# Design review: a minibinder for a bacterial putative pre-16S rRNA nuclease

Target, the putative pre-16S rRNA nuclease: MTVSLLKTLVKEFPTACPLLGLDVGKKTIGVAVCDDSQRIATPVETIKRTKFSQDLKALERIVKDFEAGGFIVGLPLNMDGSEGRSAQSVRDFALELERQISKELFPDGTVWIALVDERLSTDAVDDLVGRSVDKKKTRDRAKKDGLTDKLAAMTILQEALDTLFRLRRG

Starting minibinder, 77 residues: SYRKIFEAAIKFFERLLEVLEKKAEENPEIREVVERMRKFIKEMKEEAEKVKNDREMEELIIRTMPQGRPFIIYYPL

A model of the two together, with the target as the first chain:
Amino acid sequence: MTVSLLKTLVKEFPTACPLLGLDVGKKTIGVAVCDDSQRIATPVETIKRTKFSQDLKALERIVKDFEAGGFIVGLPLNMDGSEGRSAQSVRDFALELERQISKELFPDGTVWIALVDERLSTDAVDDLVGRSVDKKKTRDRAKKDGLTDKLAAMTILQEALDTLFRLRRG
Amino acid sequence: SYRKIFEAAIKFFERLLEVLEKKAEENPEIREVVERMRKFIKEMKEEAEKVKNDREMEELIIRTMPQGRPFIIYYPL
């Protein structure tokens, strides 16, 4: 299966190419990219979601611009490790992305989408940015700028790169 | 392209710098972070002007972008 948990895909997942990290939310998709050596994630863009066809066009443009070979998508699990409505929504998005994205963008015509547990990555981002400020006004400002979404995507991608490096030890 | 990745990263740090500059008005500790961050961004841009090809840009990204991560902990949200 080309859409699955990262540790299930490790052997087939692309090497030597950039990957896109996605933080898929209700209204936005945070996007990060990594280098060809898959060592360093950096934030790129926040997509304001409208409908899937437009979201897809934005993602295809970014894939083409950075020559990405695959996707890392954060899976928002409940704290007990179970999947709720948010996790199911993200799985549905990933399946539709695999189904509809132009396969000619990928060298072998296969798009690999790895799902990663974002519980620890999301908590780490919250801890890093110090959420002691009045959240409602600060949250609205940060959302308007898109920085929080891009930072979350970067954190998701970087943790996946570290995991891939560890699992690929050989 | 590695140059596009580098440019995206620099734009991110420039936006982060703008956010922290406002916060620095109330916090002397943040003023020191802002000054170090300005220097980091300036040096990264200067190094990038010396890069001749995409392989050198990759090496620059790998060597230097982790040095920008400590500034992220001061991001307010």
């Amino acid at each position: 299966m080309t859409v699955s948990l990262l540790k299930t895909l490790v052997k087939e997942f692309p090497t030597a190419c950039p990957l896109l990290g996605l933080d898929v939310g209700k209204k936005t998709i945070g996007v990060a990219v990594c280098d060809d050596s898959q060592r360093i994630a950096t934030p790129v863009e926040t997509i304001k979601r409208t409908k899937f066809s437009q979201d897809l066009k934005a993602l295809e443009r970014i894939v083409k611009d950075f020559e990405a070979g695959g996707f890392i998508v954060g899976l928002p699990l409940n704290m007990d490790g179970s999947e709720g409505r948010s996790a199911q929504s993200v799985r549905d998005f990933a399946l539709e992305l695999e189904r509809q994205i132009s396969k000619e963008l990928f060298p072998d015509g296969t798009v690999w989408i790895a799902l990663v547990d974002e519980r620890l990555s999301t908590d780490a981002v919250d801890d890093l940015v110090g959420r002691s400020v009045d959240k409602k006004k600060t949250r609205d400002r940060a959302k308007k700028d898109g920085l929080t979404d891009k930072l979350a995507a970067m954190t998701i991608l970087q943790e996946a790169l570290d995991t891939l490096f560890r699992l690929r030890r050989g | 392209s590695y140059r596009k990745i580098f440019e995206a990263a620099i734009k991110f740090f420039e936006r982060l710098l703008e956010v922290l500059e406002k916060k620095a008005e109330e916090n002397p500790e943040i003023r020191e972070v802002v000054e170090r961050m300005r220097k980091f961004i300036k040096e990264m841009k200067e190094e990038a002007e010396k890069v001749k090809n995409d392989r050198e840009m990759e090496e620059l990204i790998i060597r230097t972008m982790p040095q920008g991560r400590p500034f992220i902990i001061y991001y307010p949200l």

The site on the target spans strand residues Val33 and Ala41 to Val44, a loop from Asp35 to Ile40, and helical surfaces carrying Phe66, Leu128, Leu147, Leu151 and Met154. It is largely hydrophobic, with charged residues interspersed. The binder meets it with helices 1 and 3.

All structures are modeled, and every verdict on binding is a prediction drawn from those models, not a measurement. Each step is compared with the reference, the best design so far, beginning with the starting sequence.

## Step 1: Positions 72 and 75

Changing isoleucine 72 to valine and tyrosine 75 to glutamine underperforms in silico. In the reference, binder Ile72 rests against target Leu151 and Met154, while binder Tyr75 touches target Leu147 and Leu151 and hydrogen-bonds to Thr148. The variant cannot be placed reliably, so lost hydrophobic surface is only a plausible explanation.

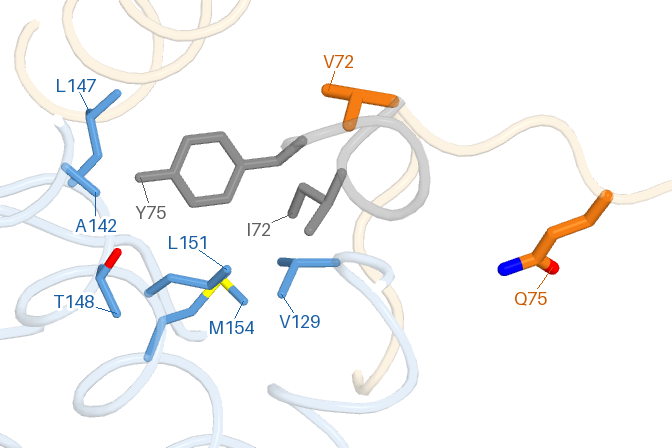
Isoleucine 72 to valine and tyrosine 75 to glutamine, overlaid on the reference pose, with old side chains gray, new ones orange and target residues, including Leu147, Leu151 and Met154, blue. The close-ups each come from a single predicted structure, whose polar contacts are dashed; a bond that most other predictions lack is treated as absent in the text.

## Step 2: Positions 1, 4, 12 and 72

Together, serine 1 to aspartate, lysine 4 to asparagine, phenylalanine 12 to leucine and isoleucine 72 to lysine come out behind in the prediction. The last three alter residues that contact target Phe66, Pro43, Leu147, Leu151 and Met154. A lysine facing hydrophobic surface may be costly, but no dependable pose emerges and no substitution is isolated.

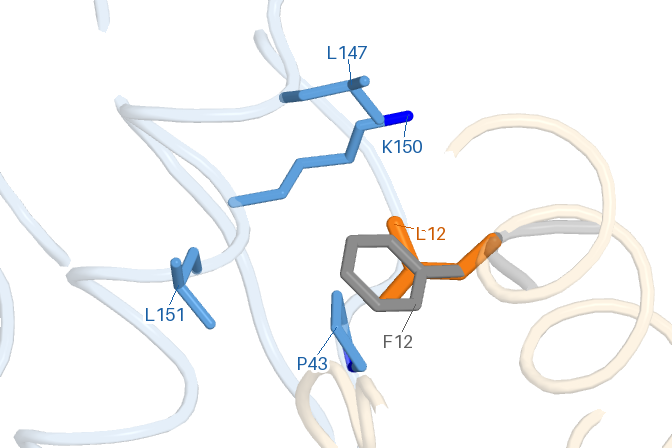
Phenylalanine 12 to leucine, overlaid on the reference pose near target Pro43, Leu147, Lys150 and Leu151.

## Step 3: Position 5

Isoleucine 5 to valine underperforms in silico. Binder Ile5 nestles against target Val33 and Phe66. Removing a carbon may loosen that fit in this background, though the variant's placement is too uncertain to tell.

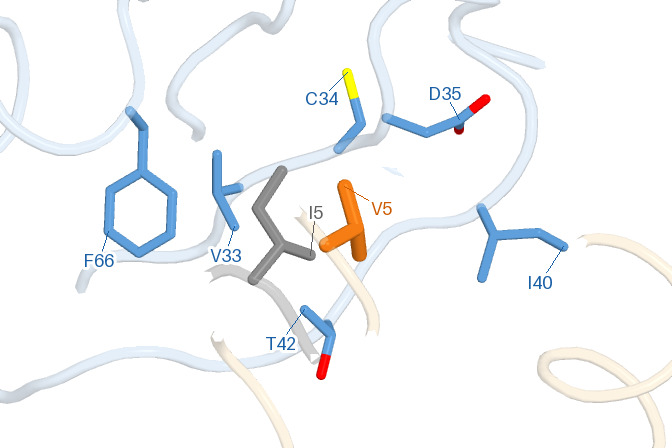
Isoleucine 5 to valine beside target Val33, Thr42 and Phe66.

## Step 4: Positions 4, 15, 58 and 72

This step combines lysine 4 to leucine, arginine 15 to leucine, glutamate 58 to serine and isoleucine 72 to methionine, and comes out behind in the prediction. Leucine cannot keep binder Arg15's salt bridge to target Asp145, and binder Glu58's hydrogen bond to target Ser37 is at risk. Without a trustworthy pose, the cause stays open.

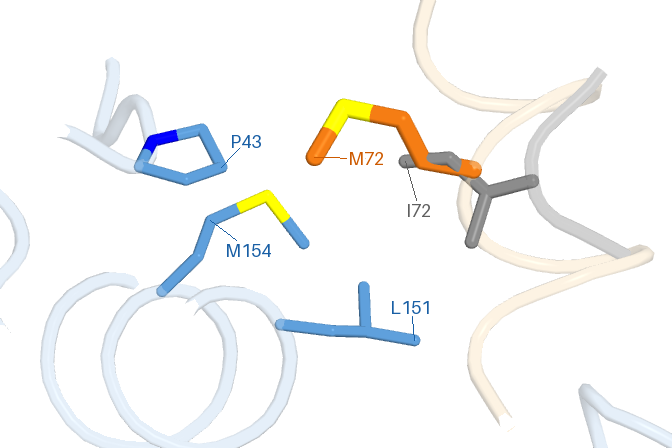
Isoleucine 72 to methionine, overlaid on the reference pose near target Pro43, Leu151 and Met154.

## Step 5: Position 15

Arginine 15 to glutamate outperforms the reference in silico by a wide margin. This helix 1 residue still touches target Leu147, but its salt bridge switches from target Asp145 to Lys150. Binder Ile5 and Met65 also gain contact with target Thr42, and binder Ile62 with target Ile40. Pairing with the lysine seems to seat both helices better. This design becomes the reference.

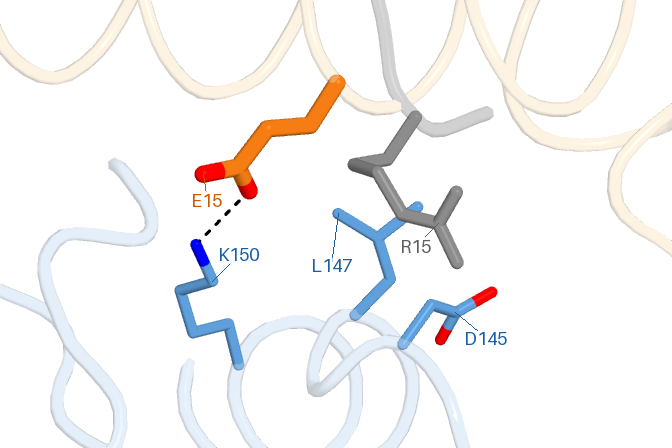
Arginine 15 to glutamate with target Asp145, Leu147 and Lys150.

## Step 6: Positions 15 and 72

With glutamate 15 to glutamine and isoleucine 72 to arginine, the design comes out far behind in the prediction. One substitution removes the charge paired with target Lys150, and the other puts a charge where target Leu151 and Met154 meet the binder. Either could hurt, and the model finds no reliable placement.

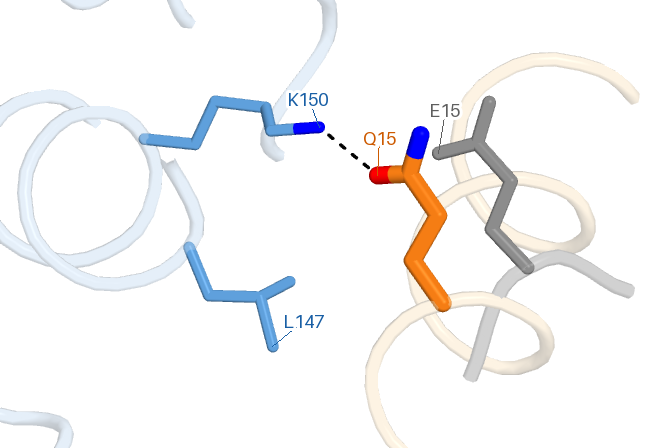
Glutamate 15 to glutamine near target Leu147 and Lys150.

## Step 7: Position 75

Tyrosine 75 to phenylalanine underperforms in silico. In this reference, the tyrosine hydrogen-bonds to target Asp145 and Thr148 and lies against Leu147 and Leu151. Phenylalanine keeps no consistent contact and the binder shifts, suggesting that the hydroxyl helps locate this end of helix 3 in this background.

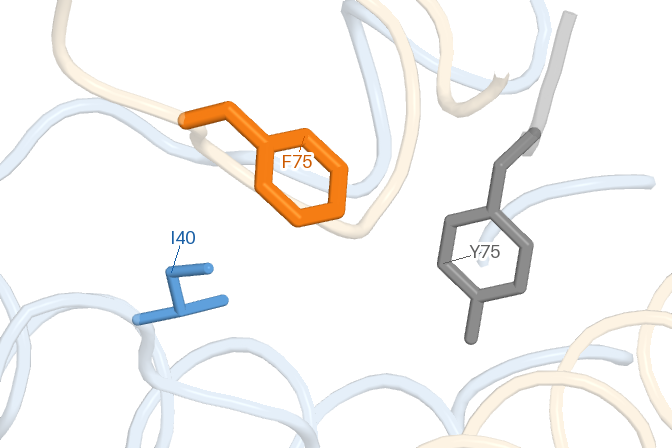
Tyrosine 75 to phenylalanine, with the old binder overlaid on the new pose and target Ile40 drawn.

## Step 8: Position 15

Glutamate 15 to tryptophan comes out far behind in the prediction. The bulky, neutral ring cannot form the salt bridge to target Lys150, a likely cost, although the variant's binding mode is unresolved.

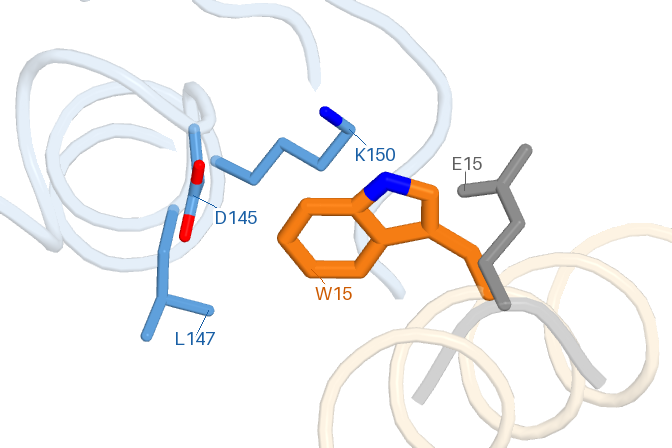
Glutamate 15 to tryptophan near target Asp145, Leu147 and Lys150.

## Step 9: Positions 4 and 15

Pairing lysine 4 to leucine with glutamate 15 to glutamine greatly underperforms in silico. Binder Leu4 touches target Asp65 and Phe66 but gives up the salt bridge to Asp65. Binder Gln15 stays against target Leu147 and offers Lys150 only a hydrogen bond. Since the packing survives, losing one or both charge pairs probably explains the drop.

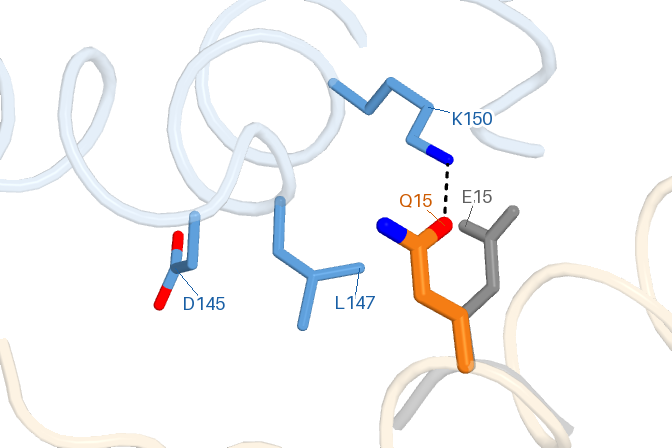
Glutamate 15 to glutamine with target Asp145, Leu147 and Lys150.

## Step 10: Positions 4 and 72

Lysine 4 to leucine plus isoleucine 72 to asparagine comes out far behind in the prediction. The leucine keeps contact with target Phe66 but cannot pair with Asp65. The small, polar asparagine lets go of target Leu151 and Met154, and the binder moves. Both losses may contribute.

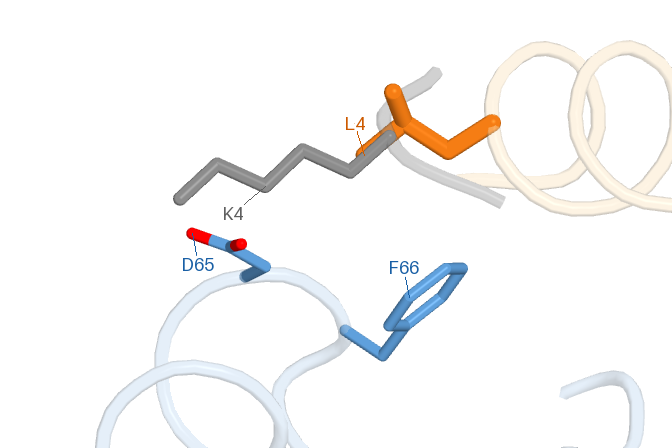
Lysine 4 to leucine beside target Asp65 and Phe66.

## Step 11: Positions 12, 15, 73 and 77

A variant carrying phenylalanine 12 to valine, glutamate 15 to methionine, isoleucine 73 to valine and leucine 77 to lysine underperforms heavily in silico. As the pose changes, binder Val12 loses target Leu147 and Leu151, binder Val73 loses target Leu128, and the salt bridge to target Lys150 disappears. New contacts, including a backbone hydrogen bond from binder Lys77 to target Arg139, apparently do not compensate.

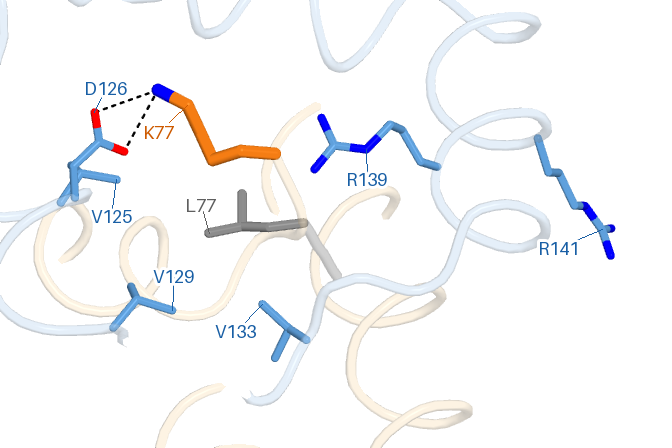
Leucine 77 to lysine near target Val129, Arg139 and Arg141.

## Step 12: Position 2

Tyrosine 2 to tryptophan comes out far behind in the prediction. Tyrosine touches and hydrogen-bonds to target Asp36, whereas tryptophan leans on target Asp35, Arg39 and Ile40. The larger ring appears to displace helix 1: binder Ile5 leaves target Val33 and Thr42, and binder Ala8 leaves target Val44.

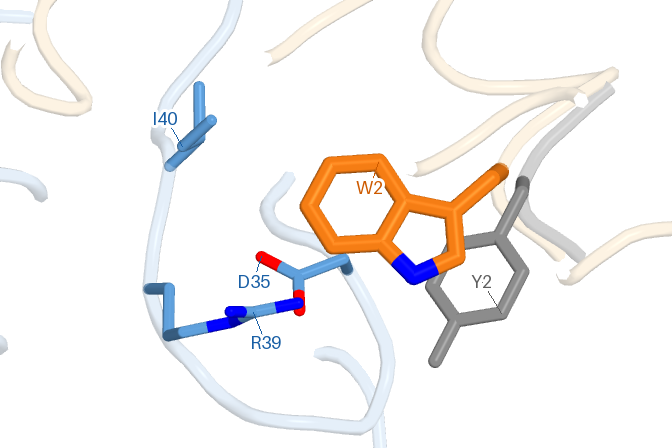
Tyrosine 2 to tryptophan, with the old binder overlaid on the new pose, near target Asp35, Arg39 and Ile40.

## Step 13: Position 12

On its own, phenylalanine 12 to leucine greatly underperforms in silico. Leucine keeps target Pro43 and Leu147 but no longer reaches Leu151. The aromatic ring probably fills this hydrophobic patch more completely.

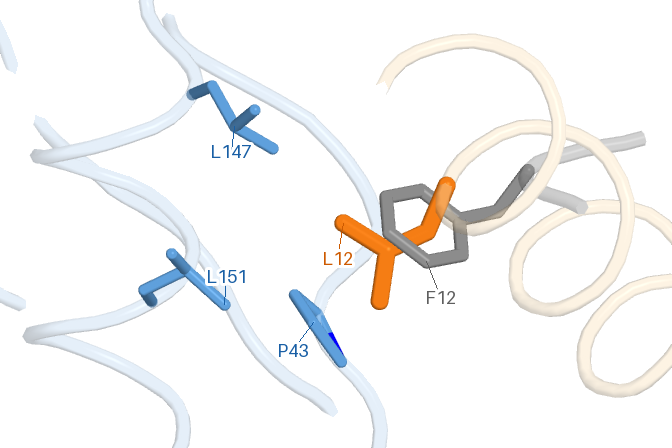
Phenylalanine 12 to leucine with target Pro43, Leu147 and Leu151.

## Step 14: Positions 8 and 77

Alanine 8 to arginine with leucine 77 to proline comes out behind in the prediction. The arginine keeps contact with target Val44, hydrogen-bonds to its backbone, touches target Phe66 and pairs with Glu45, but also approaches positively charged target Arg61. The proline loses a glancing contact with target Arg141. Charge repulsion or a constrained terminus may outweigh the gains.

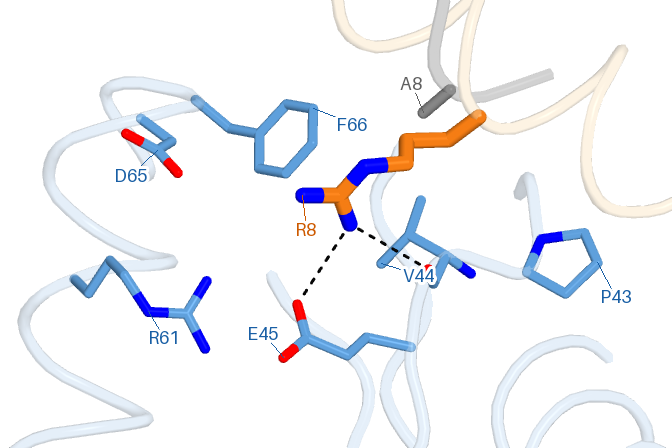
Alanine 8 to arginine among target Val44, Glu45, Arg61 and Phe66.

## Step 15: Positions 73 and 75

Changing isoleucine 73 to aspartate and tyrosine 75 to phenylalanine underperforms in silico. Aspartate, a poor partner for hydrocarbon, loses target Leu128, which the phenylalanine only grazes after leaving the tyrosine's site. In the altered pose, binder Arg69 also loses hydrogen bonds to target Ala41 and Gln158, suggesting that helix 3 is less well anchored.

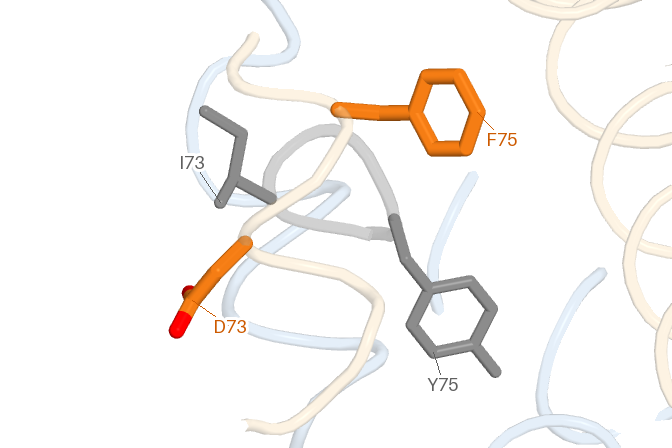
Isoleucine 73 to aspartate and tyrosine 75 to phenylalanine, with the old binder overlaid on the new pose and no target residue close enough to draw.

## Step 16: Positions 2 and 41

Tyrosine 2 to methionine with isoleucine 41 to leucine comes out ahead in the prediction. Methionine gives up the hydrogen bond to target Asp36 but lies along Asp35 and Asp36, while binder Glu58 gains hydrogen bonds to the backbone of target Asp36 and Ser37. A flexible side chain may suit this loop. Binder position 41, in helix 2, has no consistent target contact before or after, but could act through the fold. Both substitutions enter the reference.

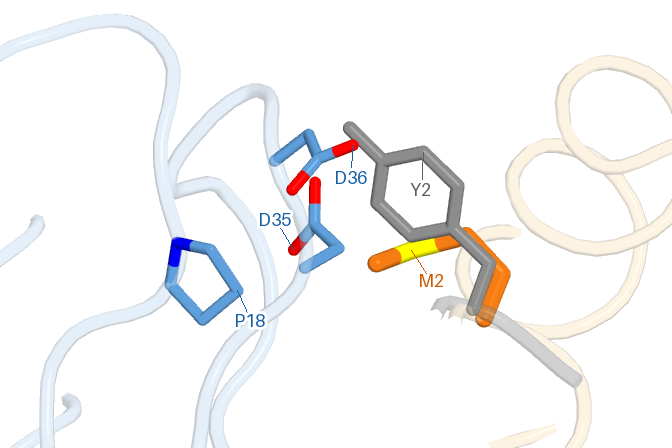
Tyrosine 2 to methionine near target Pro18, Asp35 and Asp36.

## Step 17: Positions 5, 66, 75 and 76

The combination of isoleucine 5 to valine, proline 66 to leucine, tyrosine 75 to phenylalanine and proline 76 to leucine outperforms the reference in silico. Binder Val5 retains target Val33 and Phe66, and binder Leu66 retains target Ile40. Binder Phe75 loses target Val129 and the hydrogen bond to Asp145, but stays against Ala142, Asp145, Leu147 and Leu151.

Where binder Pro76 only brushes the surface, Leu76 presses on target Val125 and Thr138 and makes backbone hydrogen bonds to Thr138 and Arg141. Removing prolines may let helix 3 settle more closely, offsetting two substitutions that underperform alone in earlier backgrounds. Credit cannot be divided, and all four are kept.

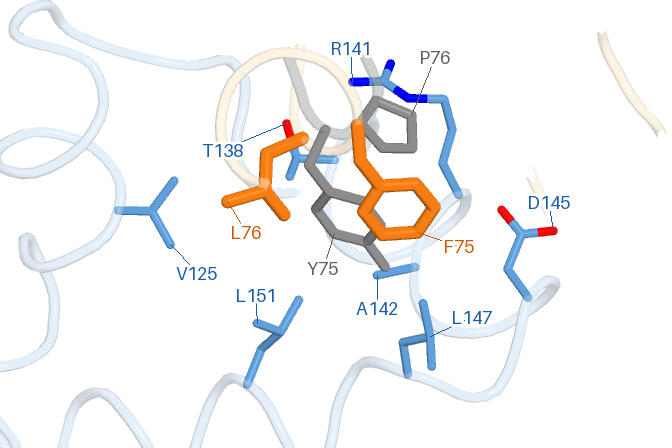
Tyrosine 75 to phenylalanine and proline 76 to leucine among target Val125, Thr138, Arg141, Asp145 and Leu151.

## The resulting design and what the target wants

The best design is that of step 17, which also carries the substitutions from steps 5 and 16. It comes out far ahead of the start in the prediction, with a confidently modeled interface.

Final sequence: SMRKVFEAAIKFFEELLEVLEKKAEENPEIREVVERMRKFLKEMKEEAEKVKNDREMEELIIRTMLQGRPFIIYFLL

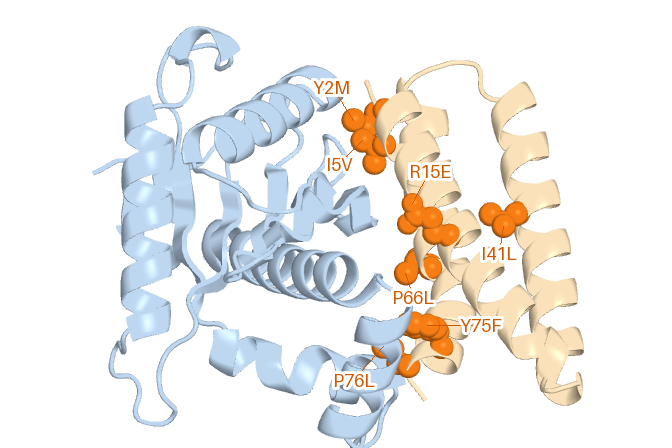
The final complex, with the target pale blue, the binder pale orange and side chains that differ from the start as orange spheres.

On helix 1, the predictions most clearly favor glutamate at position 15, paired with target Lys150, and phenylalanine at 12, against target Pro43 and Leu151. Combined substitutions give less direct support for lysine at 4, beside target Asp65, and flexible methionine at 2. Position 5 presents a branched hydrophobic side chain to target Val33 and Phe66.

On helix 3, the favored design surrounds target Ile40 with hydrophobic residues at 62, 65 and 66. Nonpolar side chains at 72, 73, 75 and 76 cover the target's helical patch, while the binder's terminal backbone hydrogen-bonds to target Thr138 and Arg141.

The predictions disfavor tryptophan at 2, a smaller side chain at 12 and loss of the negative charge at 15. Designs with arginine at 8 or polar residues at 72 or 73 also fall behind, though always alongside other substitutions. Valine at 5 and phenylalanine at 75 are best avoided as isolated changes, since they come out ahead only in the design that also replaces binder Pro66 and Pro76.